The surface this binder covers is a helix of the target, a STAS/SEC14 domain-containing protein from Fulvivirga, together with the strands and loops beside it. The binder is a 66-residue minibinder that meets this surface with two helices.

Target sequence: MMSNLIRLHETENGSFDYDPQIPCIISSGEGLMFIDDFRKFMECSLELIYEKIKENGEFGLLVDTRYMEVIGHNDEVGMGNDWKVKAYEAGLRFVAFILPDNIFTLMNIEEYSLQSGDKGTLIIEHFDDMESARNWLKEVI

Starting binder: SELLYRSRDAVRAILRVLEDAYVELLRNPGPDPEERRELAEAIEAAARVYRPLFDAIYEEERRARQ

The predicted pose of the binder on its target:
Amino acid sequence: MMSNLIRLHETENGSFDYDPQIPCIISSGEGLMFIDDFRKFMECSLELIYEKIKENGEFGLLVDTRYMEVIGHNDEVGMGNDWKVKAYEAGLRFVAFILPDNIFTLMNIEEYSLQSGDKGTLIIEHFDDMESARNWLKEVI
Amino acid sequence: SELLYRSRDAVRAILRVLEDAYVELLRNPGPDPEERRELAEAIEAAARVYRPLFDAIYEEERRARQ
């Protein structure tokens, strides 16, 4: 489905592509991650977002979590709120998540990135597939 | 609502206990591979029971935020 993507970066936990048609960064996670690995994955997305927002002004993030298995937790509650604040300050407004089937992964991702907080005004929506997520981002950007 | 938050916390607590058991099984699987597989499947099955409730709580919280 994704045919004209530009690979920006790749790690053991996933890959980061630029889709100029939307525009957005697509962060695609893969495999087993503890919550600290997921945090690093999301921070990498943030660095790439910052670089691209300087170029485009209006820009989105799509996080594909379907193939992740995020397990475990640590004592640091609220780390996802820091990410959302930084992303908002960098100029991000719209984030699409493609949700995972695994309940432990869903719980951990929701707690980190999806849970509503007092800070940040990111508009975050969830989807079951790539096409729906991409179409939404095209509509709102 | 207050009831929704209490239900969310309870579901998360249950899922954390199951997740901790799953992590422990990964780290210390014991000698019998059949027993390990059966236990892992039981933990996953138990956790799956809570998925519809988790989804419903999450959707209600999202709607309230809008």

At the start, the binder rests on the target's hydrophobic Ile103, Phe104, Leu106 and Met107, and forms salt bridges with its Glu110, Glu111 and Glu125. All structures and outcomes here come from comparing computed models, and none is measured. Each round mutates the parent sequence, meaning the best design so far.

## Round 1: Position 16

Problem: Determine whether predicted binding rises after mutating the binder's arginine 16 to asparagine.

Solution: No, it is predicted to fall sharply. On the first helix, Arg16 lies against the target's His73 and Met107, hydrogen-bonds to Asn108 and pairs with Glu111. With asparagine, the binder cannot be placed reliably, perhaps because this side chain is too short to span the site.

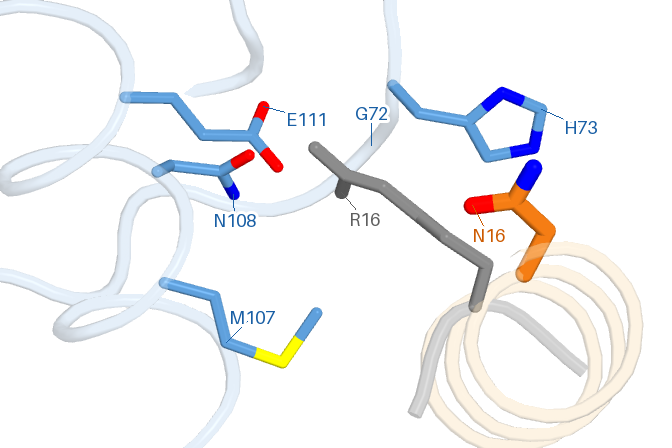
Arginine 16 to asparagine near the target's His73, Met107, Asn108 and Glu111, with the old side chain gray, the new one orange and target residues blue. Each close-up shows one of several predicted models, with close polar atoms joined by dashes; a bond that most other predictions lack is treated as absent in the text.

## Round 2: Position 47

Problem: What does alanine 47 to methionine do to the binder's predicted affinity?

Solution: It greatly lowers the computed affinity. Ala47, on the second helix, sits against the target's Phe104, and the mutant yields no trustworthy complex. A long side chain probably has no room here.

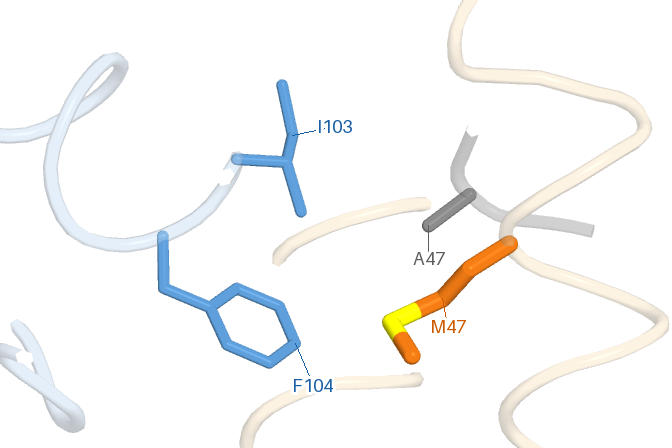
Alanine 47 to methionine beside the target's Ile103 and Phe104.

## Round 3: Positions 15 and 55

Problem: Do leucine 15 to proline and aspartate 55 to proline make the modelled binder stick better?

Solution: No, predicted binding is much worse. Leu15 covers the target's Ile103 and Met107, while Asp55 only grazes Leu106. The mutant finds no convincing position, plausibly because each helix now carries a proline, which interrupts backbone hydrogen bonding.

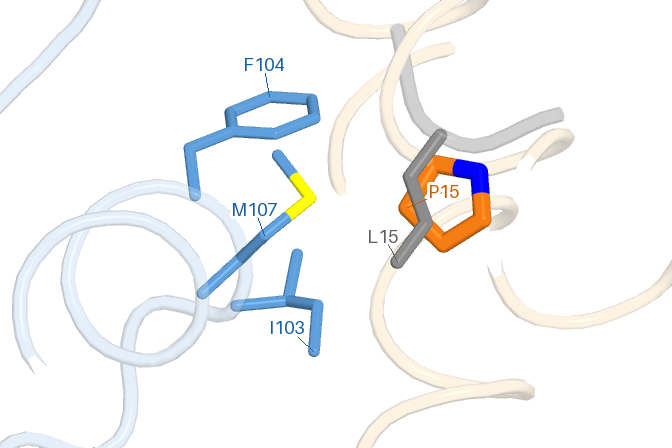
Leucine 15 to proline beside the target's Ile103, Phe104 and Met107.

## Round 4: Positions 16 and 19

Problem: Does predicted binding survive arginine 16 to lysine and glutamate 19 to tyrosine intact?

Solution: No, it weakens in the model. Lys16 keeps the charge but none of arginine's steady contacts. Like Glu19, Tyr19 hydrogen-bonds to the target's Gly72 backbone and Asn108, but it leaves Ile71. The binder gains some packing elsewhere, while its Leu15 loses the target's Ile103 and its Arg51 loses its hydrogen bonds. Either mutation could be responsible.

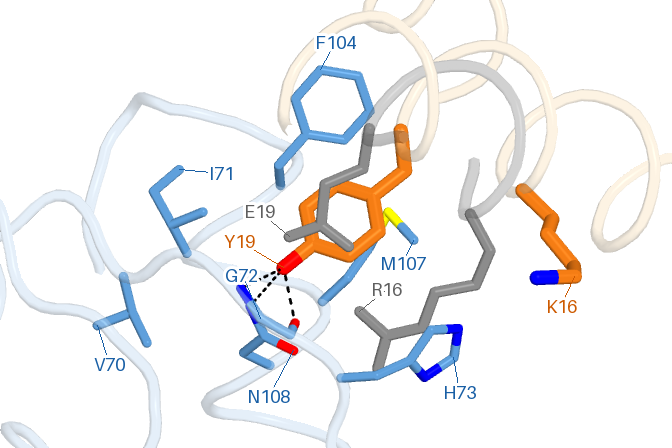
Arginine 16 to lysine and glutamate 19 to tyrosine near the target's Gly72, His73, Phe104 and Asn108.

## Round 5: Positions 20 and 51

Problem: Would aspartate 20 to leucine with arginine 51 to serine tighten or loosen the modelled grip?

Solution: The predicted grip loosens greatly, leaving no dependable placement. Asp20 only brushes the target's His73, whereas Arg51 bonds to the backbone of Pro100 and Asp101 and leans on Ile103 and Leu106. Losing arginine's reach is the likelier cause, though it is not tested alone.

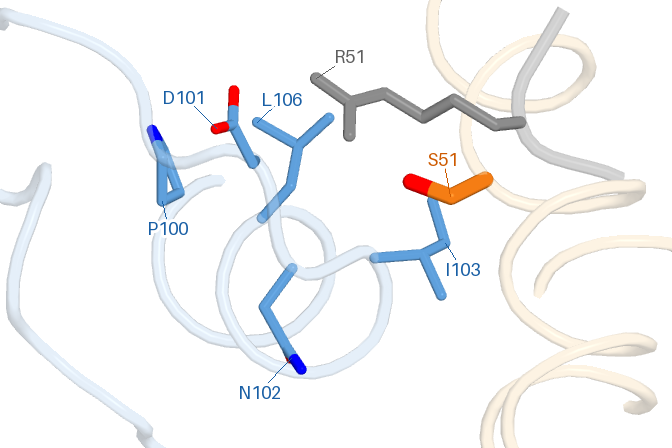
Arginine 51 to serine, laid onto the earlier design's pose, near the target's Pro100, Asp101, Ile103 and Leu106.

## Round 6: Position 22

Problem: Determine whether computed binding rises after tyrosine 22 to lysine.

Solution: Yes, it is predicted to rise, and this mutant replaces the starting binder as the parent sequence. Tyr22, on the first helix, touches the target's Phe104. Lys22 keeps that contact, adds Ile71 and forms a salt bridge with Glu69. A hydrocarbon stem with a positive tip seems to suit this hydrophobic patch with its acidic edge, even though the binder's Arg51 sheds some contacts.

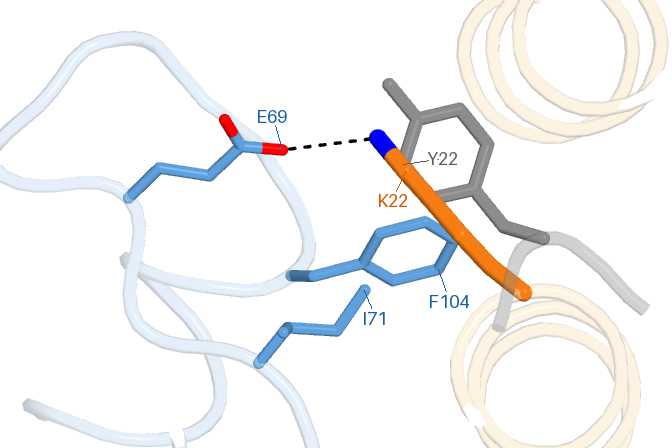
Tyrosine 22 to lysine beside the target's Glu69, Ile71 and Phe104.

## Round 7: Position 16

Problem: What does arginine 16 to tyrosine do to the modelled affinity?

Solution: It lowers the predicted affinity. The ring preserves packing against the target's His73 and Met107, but the bonds to Asn108 and Glu111 disappear. The binder's Glu19 also lets go of Asn108, and these polar losses probably explain the decline.

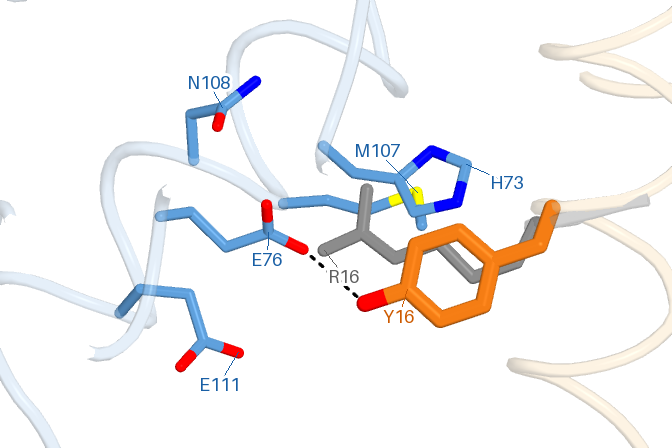
Arginine 16 to tyrosine near the target's His73, Met107, Asn108 and Glu111.

## Round 8: Positions 16 and 58

Problem: Is the binder expected to stick better with both arginine 16 to tyrosine and tyrosine 58 to arginine?

Solution: No, predicted binding stays roughly where it was, and the parent sequence stands. Tyr16 behaves as before. On the second helix, Arg58 retains tyrosine's contacts with the target's Glu110 and His126 and adds a salt bridge to Glu110. Comparison with round 7 suggests that this offsets the cost of Tyr16.

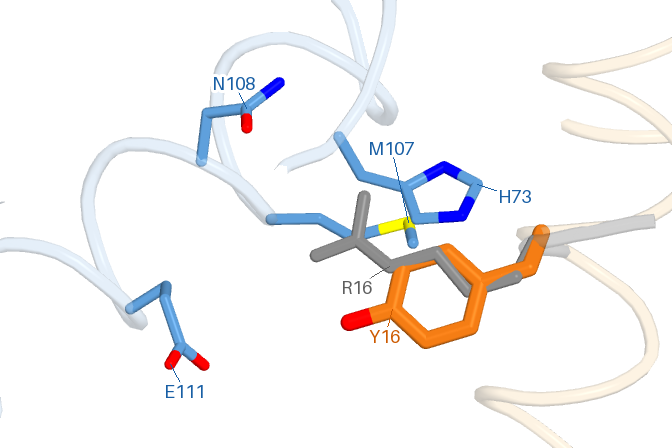
Arginine 16 to tyrosine with the target's His73, Met107, Asn108 and Glu111.

## Round 9: Position 22

Problem: Does modelled binding survive lysine 22 to isoleucine intact?

Solution: No, it is predicted to weaken. Isoleucine cannot pair with the target's Glu69 and hardly reaches Ile71 or Phe104. Length and positive charge appear more useful here than hydrophobicity alone.

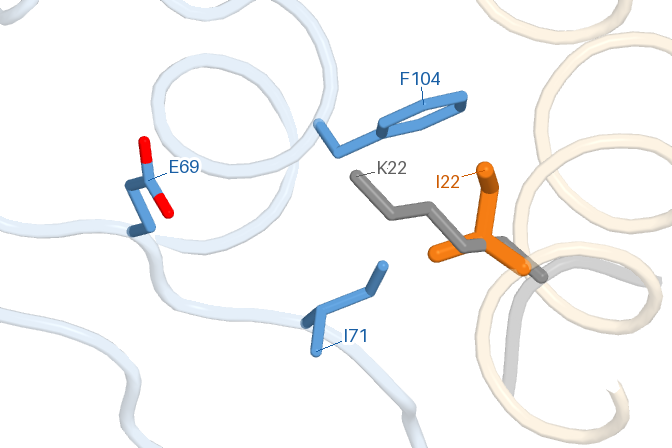
Lysine 22 to isoleucine beside the target's Glu69, Ile71 and Phe104.

## Round 10: Position 27

Problem: Would arginine 27 to glutamine tighten or loosen the predicted grip?

Solution: Likely neither, as computed binding is about the same, and the mutation is not kept. Both side chains rest on the target's Phe34 from the end of the first helix, so the charge seems dispensable.

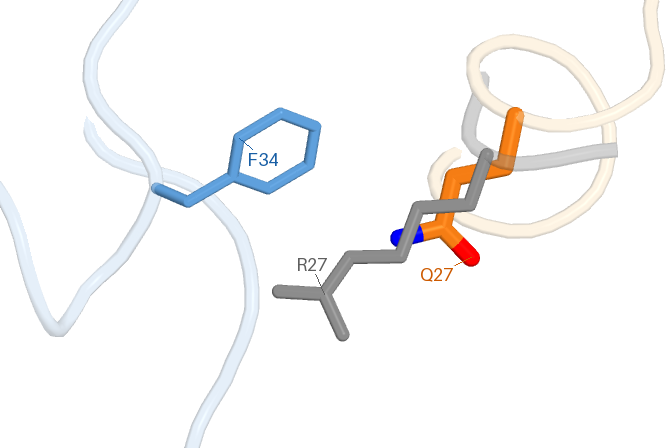
Arginine 27 to glutamine beside the target's Phe34.

## Round 11: Positions 16 and 54

Problem: Determine whether predicted binding rises after arginine 16 to tyrosine and phenylalanine 54 to isoleucine.

Solution: Yes, it rises in the model, and both mutations enter the parent sequence. Tyr16 again covers the target's His73 and Met107. Ile54 keeps Ile103 and Met107 but gives up Leu106 and Glu110. Meanwhile, the binder's Glu19 gains packing and a backbone hydrogen bond at the target's His73, and its Ile43 reaches Phe104. Since Tyr16 alone is unfavorable, Ile54 appears to make the difference, perhaps because a smaller side chain lets the helices settle differently.

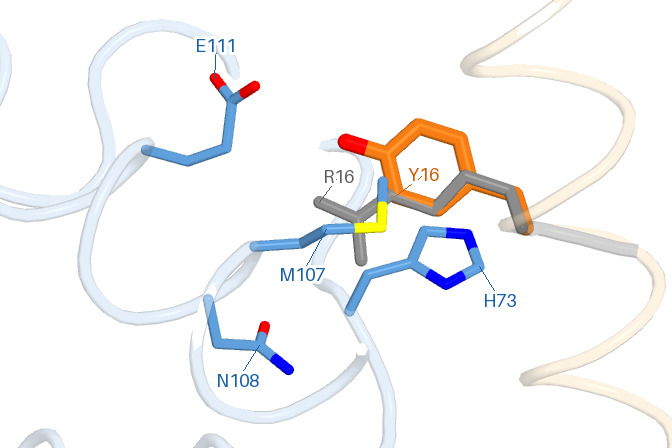
Arginine 16 to tyrosine among the target's His73, Met107, Asn108 and Glu111.

## Round 12: Positions 26 and 65

Problem: What do leucine 26 to arginine and arginine 65 to leucine do to the computed affinity?

Solution: They lower the predicted affinity steeply. Leu26 contacts the target's Ile71, and Arg65 contacts Leu114 at the other end of the interface. The mutant's placement is too uncertain to show which change does the harm.

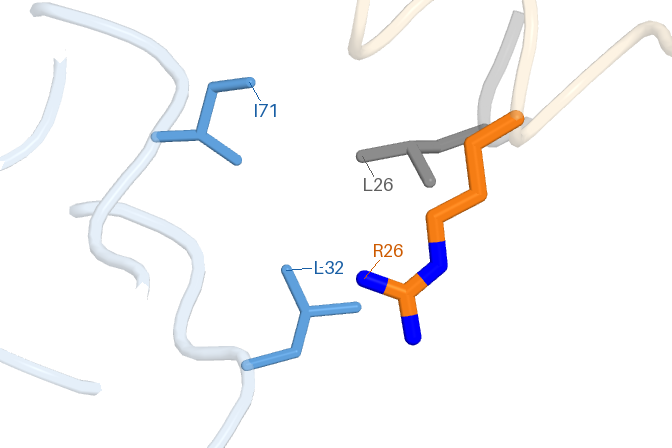
Leucine 26 to arginine, laid onto the earlier design's pose, near the target's Leu32 and Ile71.

## Round 13: Positions 55 and 58

Problem: Do aspartate 55 to alanine and tyrosine 58 to methionine help the modelled binder stick?

Solution: No, they make predicted binding worse. Position 55 has little contact to lose. Tyr58 now lies across the target's Met107, Glu110, Glu111 and Leu114 and hydrogen-bonds to Glu111. Met58 lacks that bond and settles among Leu99, Leu106, Glu110 and His126. Despite gains elsewhere, the binder's Leu15 and Glu19 lose contacts, so the cost may be spread across the interface.

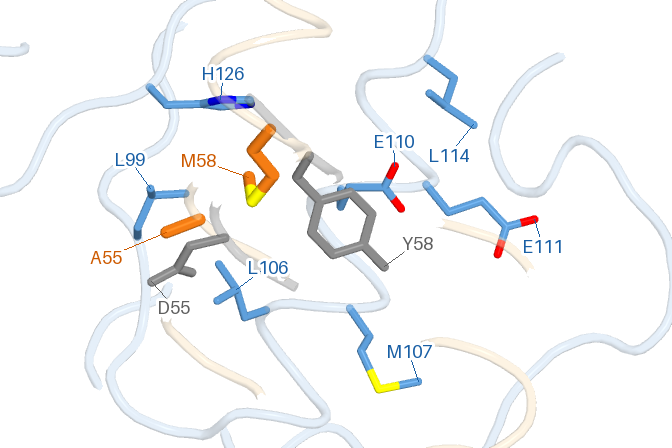
Aspartate 55 to alanine and tyrosine 58 to methionine near the target's Leu106, Glu110, Glu111 and His126.

## Round 14: Positions 27 and 61

Problem: Does computed binding survive arginine 27 to tyrosine and glutamate 61 to lysine intact?

Solution: No, it is predicted to weaken severely. Tyr27 still touches the target's Phe34, and Lys61 rests on Leu114, which Glu61 only skims. The binder's Glu19 loses its packing against His73, but such modest changes do not explain so large a drop.

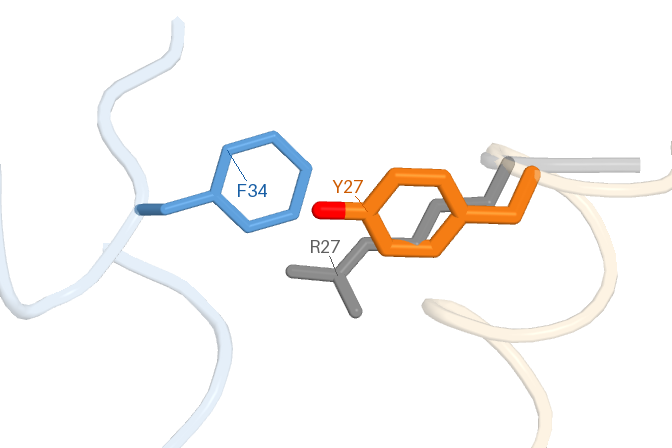
Arginine 27 to tyrosine beside the target's Phe34.

## Round 15: Positions 15 and 58

Problem: Would leucine 15 to lysine with tyrosine 58 to phenylalanine tighten or loosen the modelled grip?

Solution: The predicted grip loosens greatly. Lys15 keeps the target's Met107 and bonds to Asn108 but abandons Ile103. Phe58, lacking the hydroxyl, loses the bond to Glu111 and retains only Leu114. The binder's Tyr16 and Glu19 also lose packing. A charge on the hydrophobic patch and the missing hydroxyl may both contribute.

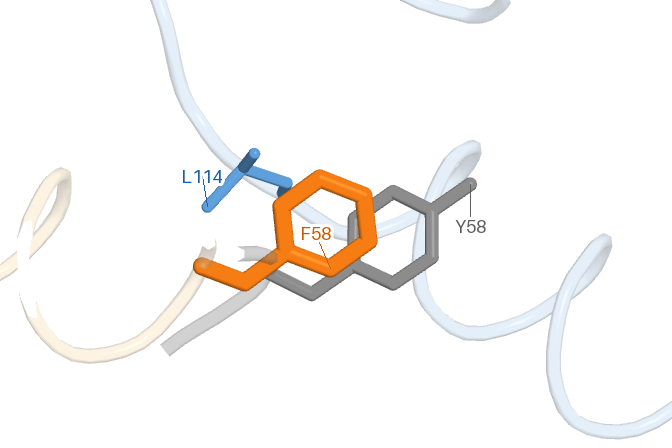
Tyrosine 58 to phenylalanine beside the target's Leu114, with the old binder laid onto the new pose.

## Round 16: Positions 19 and 65

Problem: Determine whether modelled binding rises after glutamate 19 to isoleucine and arginine 65 to histidine.

Solution: No, it is predicted to fall. Ile19 packs against the target's Ile71, Gly72, Phe104 and Met107 but cannot reproduce glutamate's hydrogen bonds to Gly72, His73 and Asn108. His65 nearly loses arginine's contact with Leu114, and the binder's Leu26 leaves Ile71. The missing hydrogen bonds are a plausible cause, though the mutations are not separated.

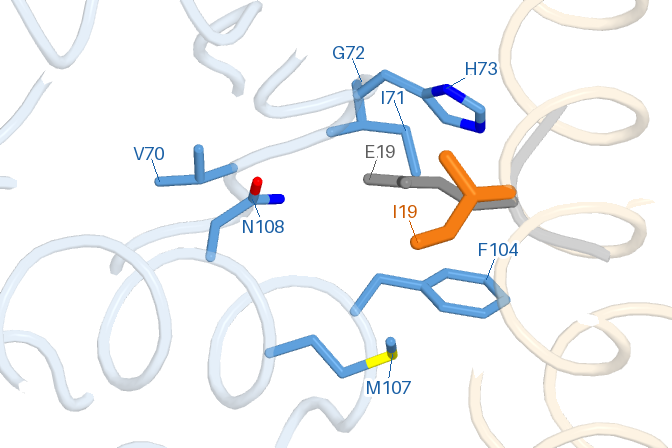
Glutamate 19 to isoleucine near the target's Ile71, Gly72, His73, Phe104 and Asn108.

## Round 17: Positions 19 and 47

Problem: What do glutamate 19 to glutamine and alanine 47 to glycine do to the predicted affinity?

Solution: They raise the computed affinity, and both are kept. Gln19 releases the target's His73 but still packs against Ile71 and Phe104 and bonds to the Gly72 backbone and Asn108. Gly47 leaves Phe104 and just brushes Ile103. The whole binder shifts: its Arg8 pairs with Glu110, its Arg12 trades Glu111 for Met107, and its Lys22 lifts off Ile71 and Phe104. The gain may come from this new seating, and neither mutation can be credited alone.

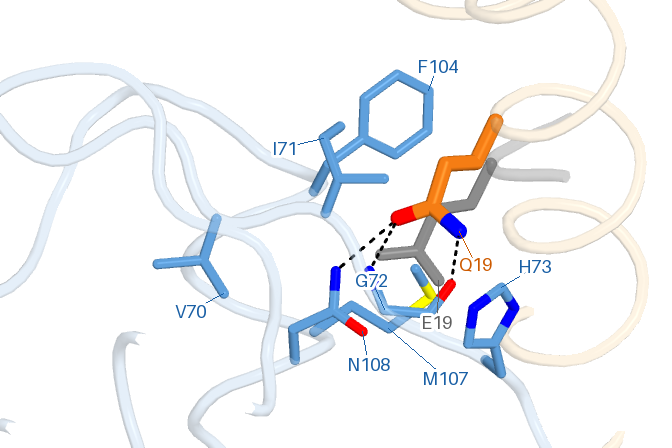
Glutamate 19 to glutamine near the target's Ile71, Gly72, His73, Phe104 and Asn108.

## What the target wants

The best design is that of round 17, which carries Tyr16, Gln19, Lys22, Gly47 and Ile54. Its interface is modelled with confidence, and its predicted binding is far better than the starting binder's.

Final binder: SELLYRSRDAVRAILYVLQDAKVELLRNPGPDPEERRELAEAIEAAGRVYRPLIDAIYEEERRARQ

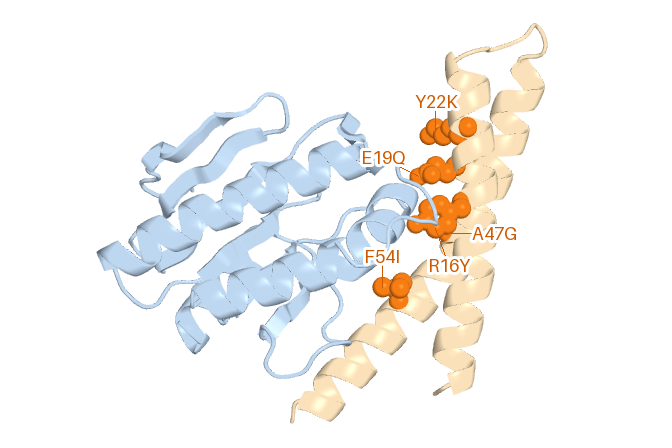
The whole final complex, with the target pale blue, the binder pale orange and side chains that differ from the start as orange spheres.

On the binder's first helix, the predictions favor a hydrophobic Leu15 over the target's Ile103 and Met107, and a polar residue at 19 that bonds to the Gly72 backbone and Asn108 while touching Ile71. Position 16 needs to cover His73 and Met107, as arginine does, or tyrosine when partnered with Ile54. Lysine is the preferred residue tried at 22, although its contacts do not persist in the final pose.

On the second helix, the predictions favor a very small residue at 47, isoleucine at 54 and probably arginine at 51. The binder's Ile43 and Tyr50, neither mutated here, help cover the hydrophobic center. Position 58 seems to suit a large side chain that can hydrogen-bond. Around the edge, the binder's Arg8 and Arg12 meet the target's Glu110, and its Arg62 and Arg65 meet Glu125.

The predictions argue against bulk at 47, asparagine at 16 and isoleucine at 22. Less certainly, because the evidence comes from paired mutations, they also discourage prolines in the helices, positive charge at 15 or 26, tyrosine at 27 together with lysine at 61, and purely hydrophobic side chains at 19 or 58.